# Nanobody design against a Bacteroidota thioesterase

Target, a thioesterase from Bacteroidota: MSRIKLSIPDHFDYLTQMKLRIYDMNYGSHMGNDSVLSIVHEARVRFLASINAEEKNFYGLLLLMADSAIVYKKEAFYGDLLEIKISVSEIYSHGFELFYLISNVSHNLEIARIKTGMVCCDPITRKINRLPKKFAQKFR

Starting nanobody, numbered sequentially along the chain: QVQLVESGGGLVQPGRSLRLSCAASGYDVSRGISAWYRQAPGKQRELVASISAHDVIYYADSVKGRFTISRDNGKNTVYLQMNSLKPEDTAVYYCNVNYGKYWGQGTQVTVSS

Predicted structure:
């Protein structure tokens, strides 16, 4: 079997909701595949803000996305209410993994599963840096 | 068997306060995310607030600064303190745990002059 599989983690750390906007639609009048990354990016920014962090200032470091995986389940349409759940699903010495579950509240459907690998970098040298202890301890 | 019992709803005047409680049994609220949702007639059920096992909290923009979610692990209970209530807050409020798996029956909040 050659298809990517993403297992749902056993707990989540953050929830948020968003209505799909016209900007999120593709030519076929449903949520574009590329829009999934933009949607999870907004959700990630909200999650970081909830712990007093930003991508450009993550405990004094830069937080960069090193990789991602997406599994598409169902389509969503303009005006649908989405719920995005985030898990800090893995912690590494120099970064962490975020798992995102997107559900369509309007139709009670799972839309997509996403995983992003996040890495910490020094903002001056641009070299990979160790994950801040405060973050690791909070989500361990 | 998991049970969630919401209480604390009622009829109040605008500007007043209510405190909702969600007492859980059969599920440890300290082990996952707990949330309050609300649904007004003719509208979609919206997320009001949530609190994770690590105390990561979310509030909807419509309630920020007025509502406070909290958890008492010793009582296995989740609370929603609702201050400065507005007619727009009128809805049935539902407690939810385990990311949508377990729901309470709901408690009515009516804000009316």

All structures and binding effects described here are predicted by computation, and none is a laboratory measurement.

## CDR2 and CDR1 around target L15

The first trial, S50→K in the binder's CDR2, has much lower predicted affinity than the starting design, which serves as the reference. Binder S50 sits against target L15, and with lysine in its place the nanobody can no longer be positioned reliably on the target. A long, charged side chain is probably hard to accommodate beside a leucine where a small, neutral one fits.

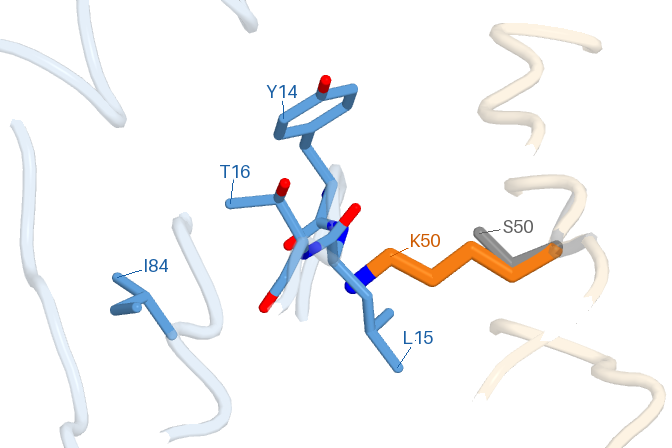
S50→K, laid onto the earlier design's pose near target Y14, L15, T16 and I84, with the old side chain in gray, the new one in orange and target residues in blue. Here and below, any dashes link polar atoms that lie close in one sampled model; the discussion ignores those that don't recur across predictions.

I33→Q, in CDR1, seems to hurt predicted binding badly. In the reference, binder I33 rests on target Y14 and L15, while the glutamine variant yields no trustworthy complex. Covering these largely nonpolar side chains with an amide may leave its hydrogen-bonding groups without partners.

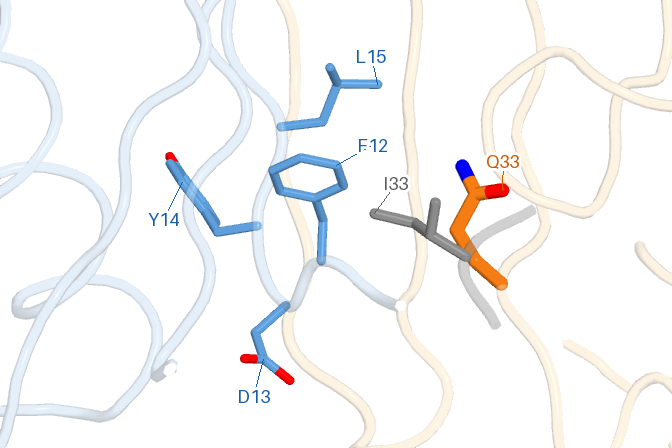
I33→Q with target F12, D13, Y14 and L15.

## The base of CDR3

Relative to the reference, N98→G is predicted to bind far better. Neither asparagine nor glycine at this binder position keeps a steady contact with the target, but binder I33 now reaches target F12 as well. The contacts alone do not explain so large a gain. Glycine has no side chain and tolerates unusual backbone angles, so it may let CDR3 and its neighbours settle more comfortably. N98→G is carried forward in the new reference.

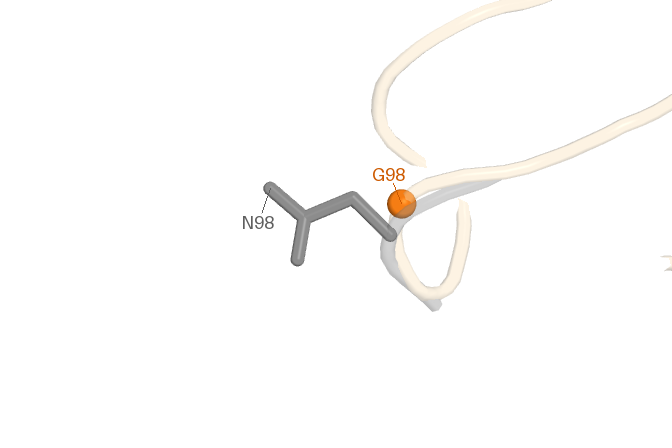
N98→G, with no target residue close enough to be drawn.

## Binder side chains along target F12 to L15

The predicted effect of S52→L, in CDR2, is that binding gets much weaker. Binder S52 lies against target D13, and the leucine variant has no dependable binding geometry. Leucine is bulkier than serine and offers nothing polar to a carboxylate, so both crowding and poor chemical pairing are plausible causes.

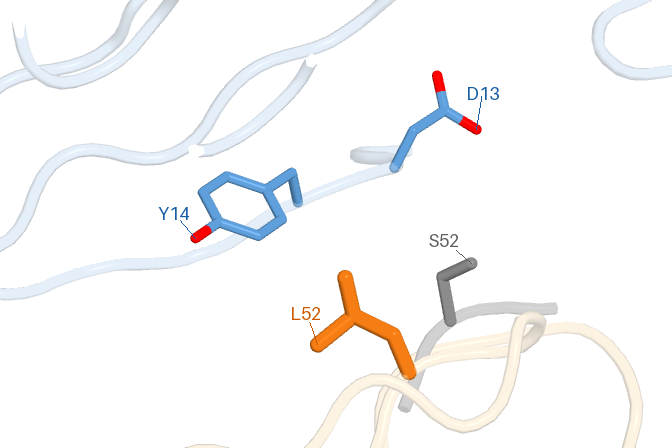
S52→L with target D13 and Y14.

For A35→M, in CDR1, the computed verdict is a severely impaired binder. Binder A35 only grazes target L15, whereas methionine makes full contact with it, and binder V56 picks up target D13. However, binder S50 loses L15, and binder Y99 loses its hydrogen bond to the backbone of target F12. The longer side chain appears to win its contact by disturbing the fit around it.

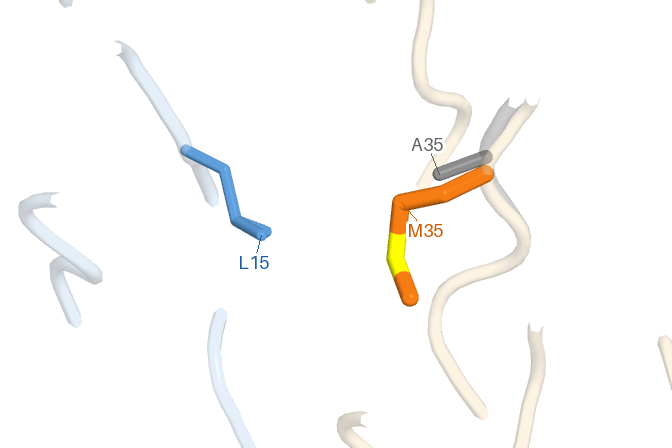
A35→M with target L15.

## CDR2 at the target's helices

With V56→I, predicted affinity is similar to that of the reference. Binder V56 nestles among target Y14 and the helical residues F47, I51 and F139. Isoleucine keeps Y14, I51 and F139 but trades F47 for K138, while binder S50 slips off target L15. This hydrophobic patch seems to accept an extra methylene group without rewarding it, and the reference keeps valine.

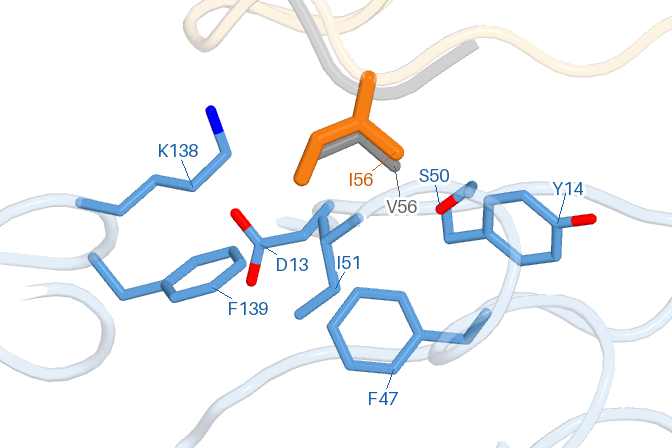
V56→I with target Y14, F47, I51, K138 and F139 among the residues shown.

## CDR1 and CDR2 beside target F12, D13 and Y14

I33→V seems to do major harm to predicted binding. Binder I33 spans target F12, Y14 and L15, and the shorter valine retains F12 and L15 but misses Y14. Binder V56 gains target D13, yet S50 loses target L15 and Y99 loses its hydrogen bond to the target F12 backbone. Since valine is also hydrophobic and branched, the result suggests that isoleucine's reach matters along with its chemistry.

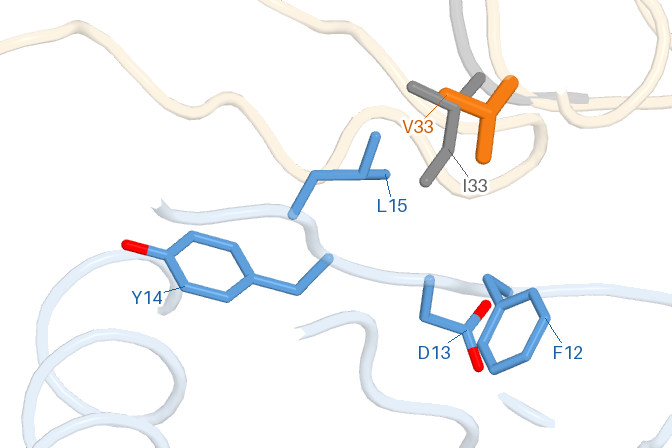
I33→V with target F12, D13, Y14 and L15.

Compared with the reference, S52→G is expected to bind far worse. Where binder S52 sits firmly against target D13, glycine merely brushes F12 and D13. Binder I33 loses target Y14, and the hydrogen bond from binder Y99 moves from the backbone of target F12 to that of D10. With both leucine and glycine faring poorly, serine may be just the size needed to fill this space and keep its neighbours aligned.

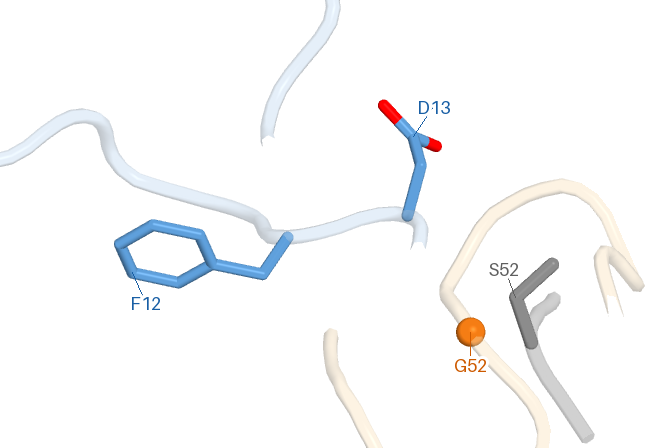
S52→G with target F12 and D13.

## The CDR2 tip between target D13 and K138

The expected effect of H54→K is stronger binding. In the reference, binder H54 makes hydrogen bonds with target K138 involving the backbone of each residue. Lysine gives up the bond to the K138 backbone but keeps the one from its own backbone, forms a salt bridge with target D13 and lies against F139. Histidine is mostly uncharged at neutral pH, so lysine's positive charge and flexible reach probably suit the aspartate better. H54→K joins N98→G in the reference.

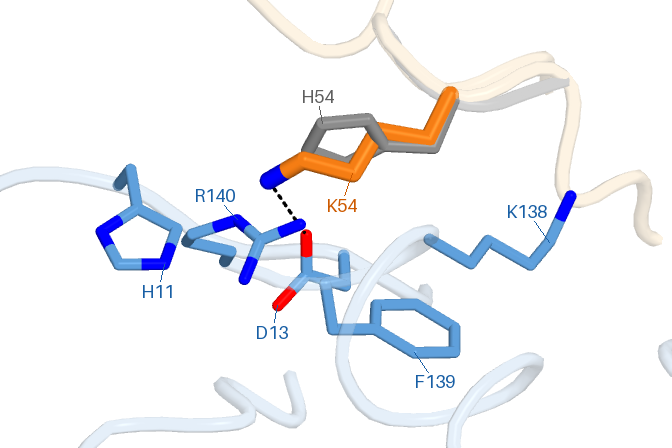
H54→K with target H11, D13, K138, F139 and R140.

## CDR3 against target H11 and F12

Y99→F is judged by the prediction to be an impaired binder. Phenylalanine preserves binder Y99's ring contacts with target H11 and F12, along with its backbone hydrogen bond to target K85. What disappears is the hydrogen bond to the backbone of F12. The residues differ only by a hydroxyl, which makes that bond the likely source of tyrosine's advantage.

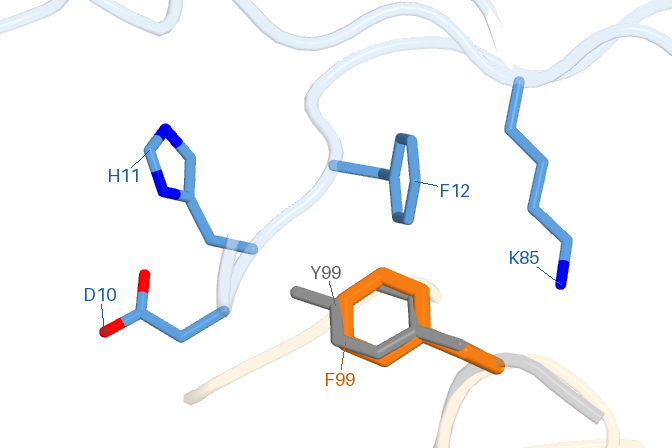
Y99→F with target D10, H11, F12 and K85.

## CDR2 along the target's D13 to T16 strand

For S52→R, computed affinity is much lower than the reference's. Binder S52 touches target D13, and although arginine could in principle pair with that aspartate, no credible bound arrangement emerges. Alongside leucine and glycine, this points to a closely fitted site where a complementary charge cannot make up for the wrong size.

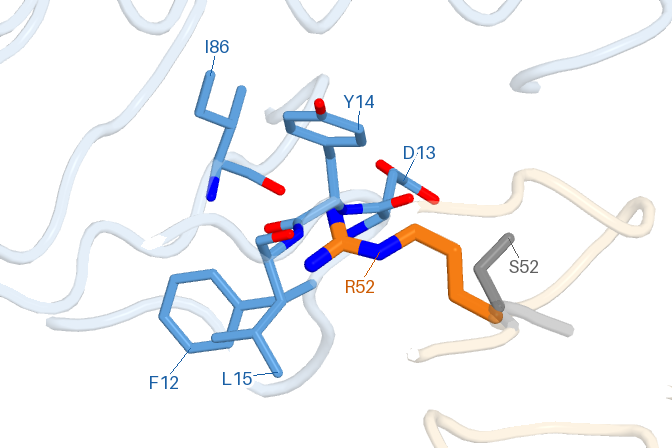
S52→R, laid onto the earlier design's pose near target F12, D13, Y14, L15 and I86.

Y58→L, in CDR2, seems to weaken predicted binding sharply. Binder Y58 lies across target Y14, L15 and T16. Leucine still meets Y14 and T16 but loses L15, and nearby binder V56 parts from target F47. A broad, flat ring probably covers this stretch of strand in a way that a smaller, branched side chain cannot.

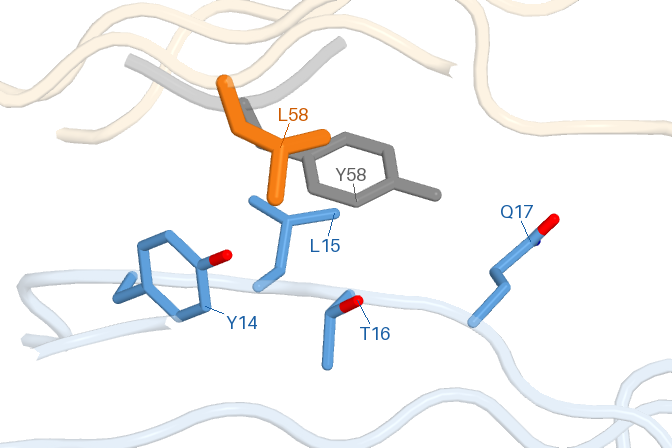
Y58→L with target Y14, L15, T16 and Q17.

## CDR1 facing target L15

Relative to the reference, A35→V is predicted to bind worse. Like binder A35, valine makes only glancing contact with target L15. Elsewhere, binder I33 gains contact with target D13 and binder Y58 forms a hydrogen bond to T16, so the contacts do not account for the decline. Taken with the methionine result, it suggests that extra bulk at position 35 is unwelcome.

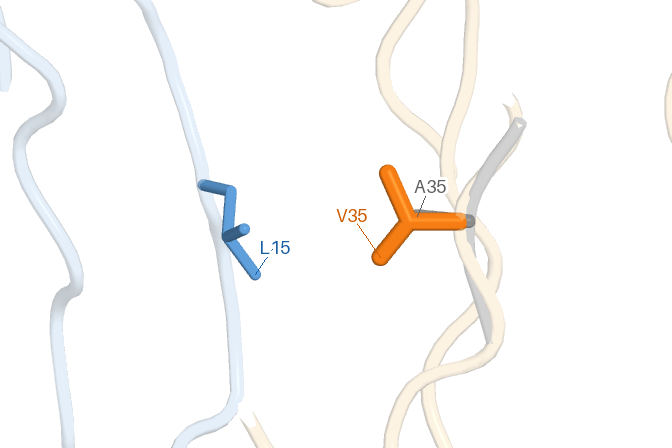
A35→V with target L15.

## CDR loops around target D13 and the nearby hydrophobic residues

K54→Y is expected to make binding far weaker. Binder K54 provides the salt bridge to target D13, a backbone hydrogen bond to K138 and contact with F139, whereas the placement of the tyrosine variant is too uncertain to interpret. Tyrosine cannot form the salt bridge, but charge may not be the whole explanation, because the earlier histidine supports a bound complex. The larger ring may also fit poorly.

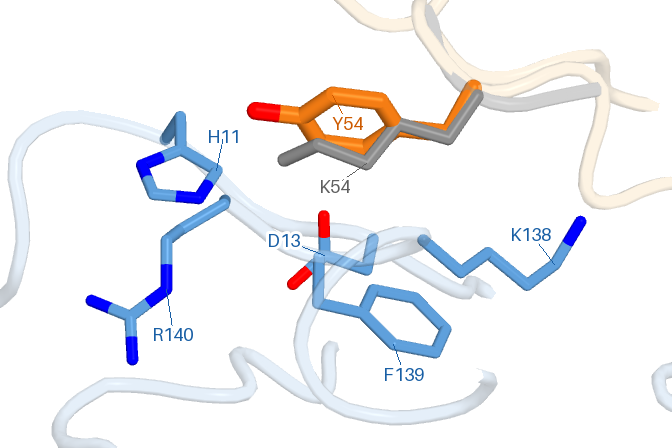
K54→Y with target H11, D13, K138, F139 and R140.

The modelled verdict on I33→P is a greatly impaired binder. Binder I33's contacts with target F12, Y14 and L15 vanish, and proline makes no lasting contact of its own. Binder Y99 shifts, gaining contact with target L15 and K85 while leaving H11. Proline lacks isoleucine's reach and constrains the backbone, and either could contribute. Glutamine, valine and proline together suggest that this site needs a sizeable, projecting hydrophobic side chain.

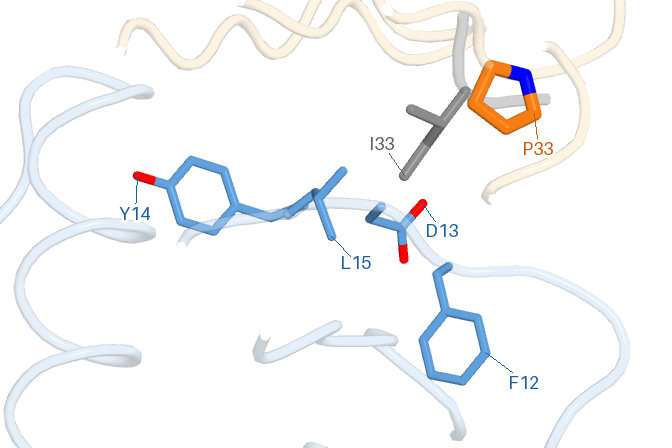
I33→P with target F12, D13, Y14 and L15.

With V56→F, predicted affinity is lower than that of the reference. Phenylalanine keeps binder V56's contacts with target F47, I51 and F139 and adds K138, but it loses Y14. Binder K54 also loses its backbone hydrogen bond to target K138. Given that isoleucine is tolerated, the ring probably exceeds the available room and nudges the CDR2 tip aside.

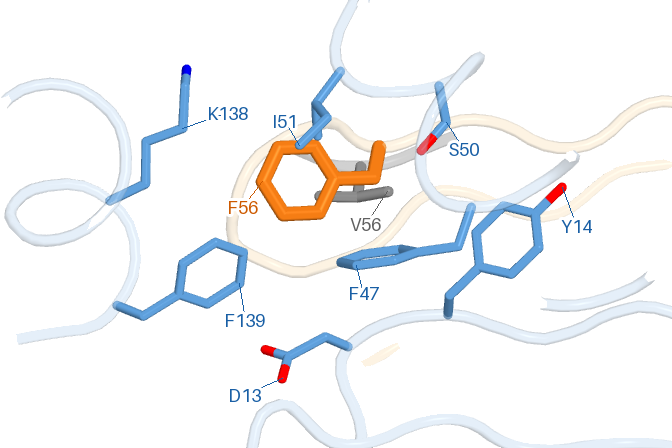
V56→F with target Y14, F47, I51, K138 and F139 among the residues shown.

## The resulting interface

The best design carries N98→G and H54→K. It is predicted to bind far better than the starting nanobody, and its interface is modelled with confidence.

Final nanobody: QVQLVESGGGLVQPGRSLRLSCAASGYDVSRGISAWYRQAPGKQRELVASISAKDVIYYADSVKGRFTISRDNGKNTVYLQMNSLKPEDTAVYYCNVGYGKYWGQGTQVTVSS

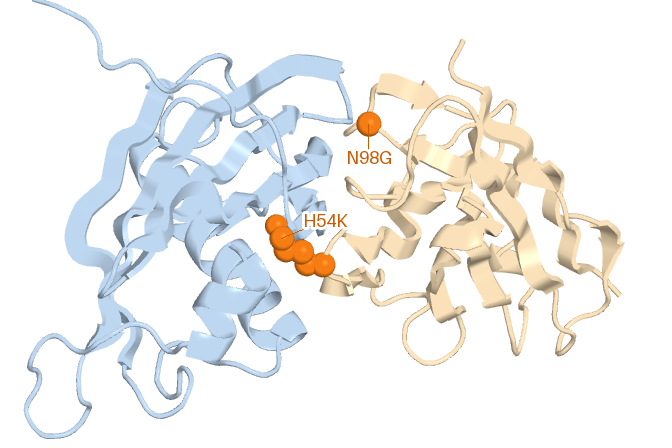
The whole final complex, with the target in pale blue, the binder in pale orange and the side chains that differ from the start as orange spheres.

## What this target wants from a binder

The predictions favor a close fit along target H11 to Q17. Binder position 33 does best with isoleucine spanning F12, Y14 and L15, and position 58 with tyrosine lying across Y14 to T16. Position 56 suits valine or isoleucine against Y14 and the helical patch around I51 and F139.

The favored polar contacts come from binder K54, which pairs with target D13, and binder Y99, whose hydroxyl reaches the target F12 backbone. Glycine is preferred to asparagine at binder position 98, apparently for indirect reasons. In the framework, binder Y37 hydrogen-bonds to target E83, Q44 to S106, and L47 lies along L15 to Q17, though no trial tests their importance.

The predictions also favor keeping binder A35, S50 and S52 small, without reducing S52 to glycine. They argue against added bulk at these sites, a shorter or polar residue at 33, leucine at 58, tyrosine at 54, phenylalanine at 56 and loss of the hydroxyl at 99.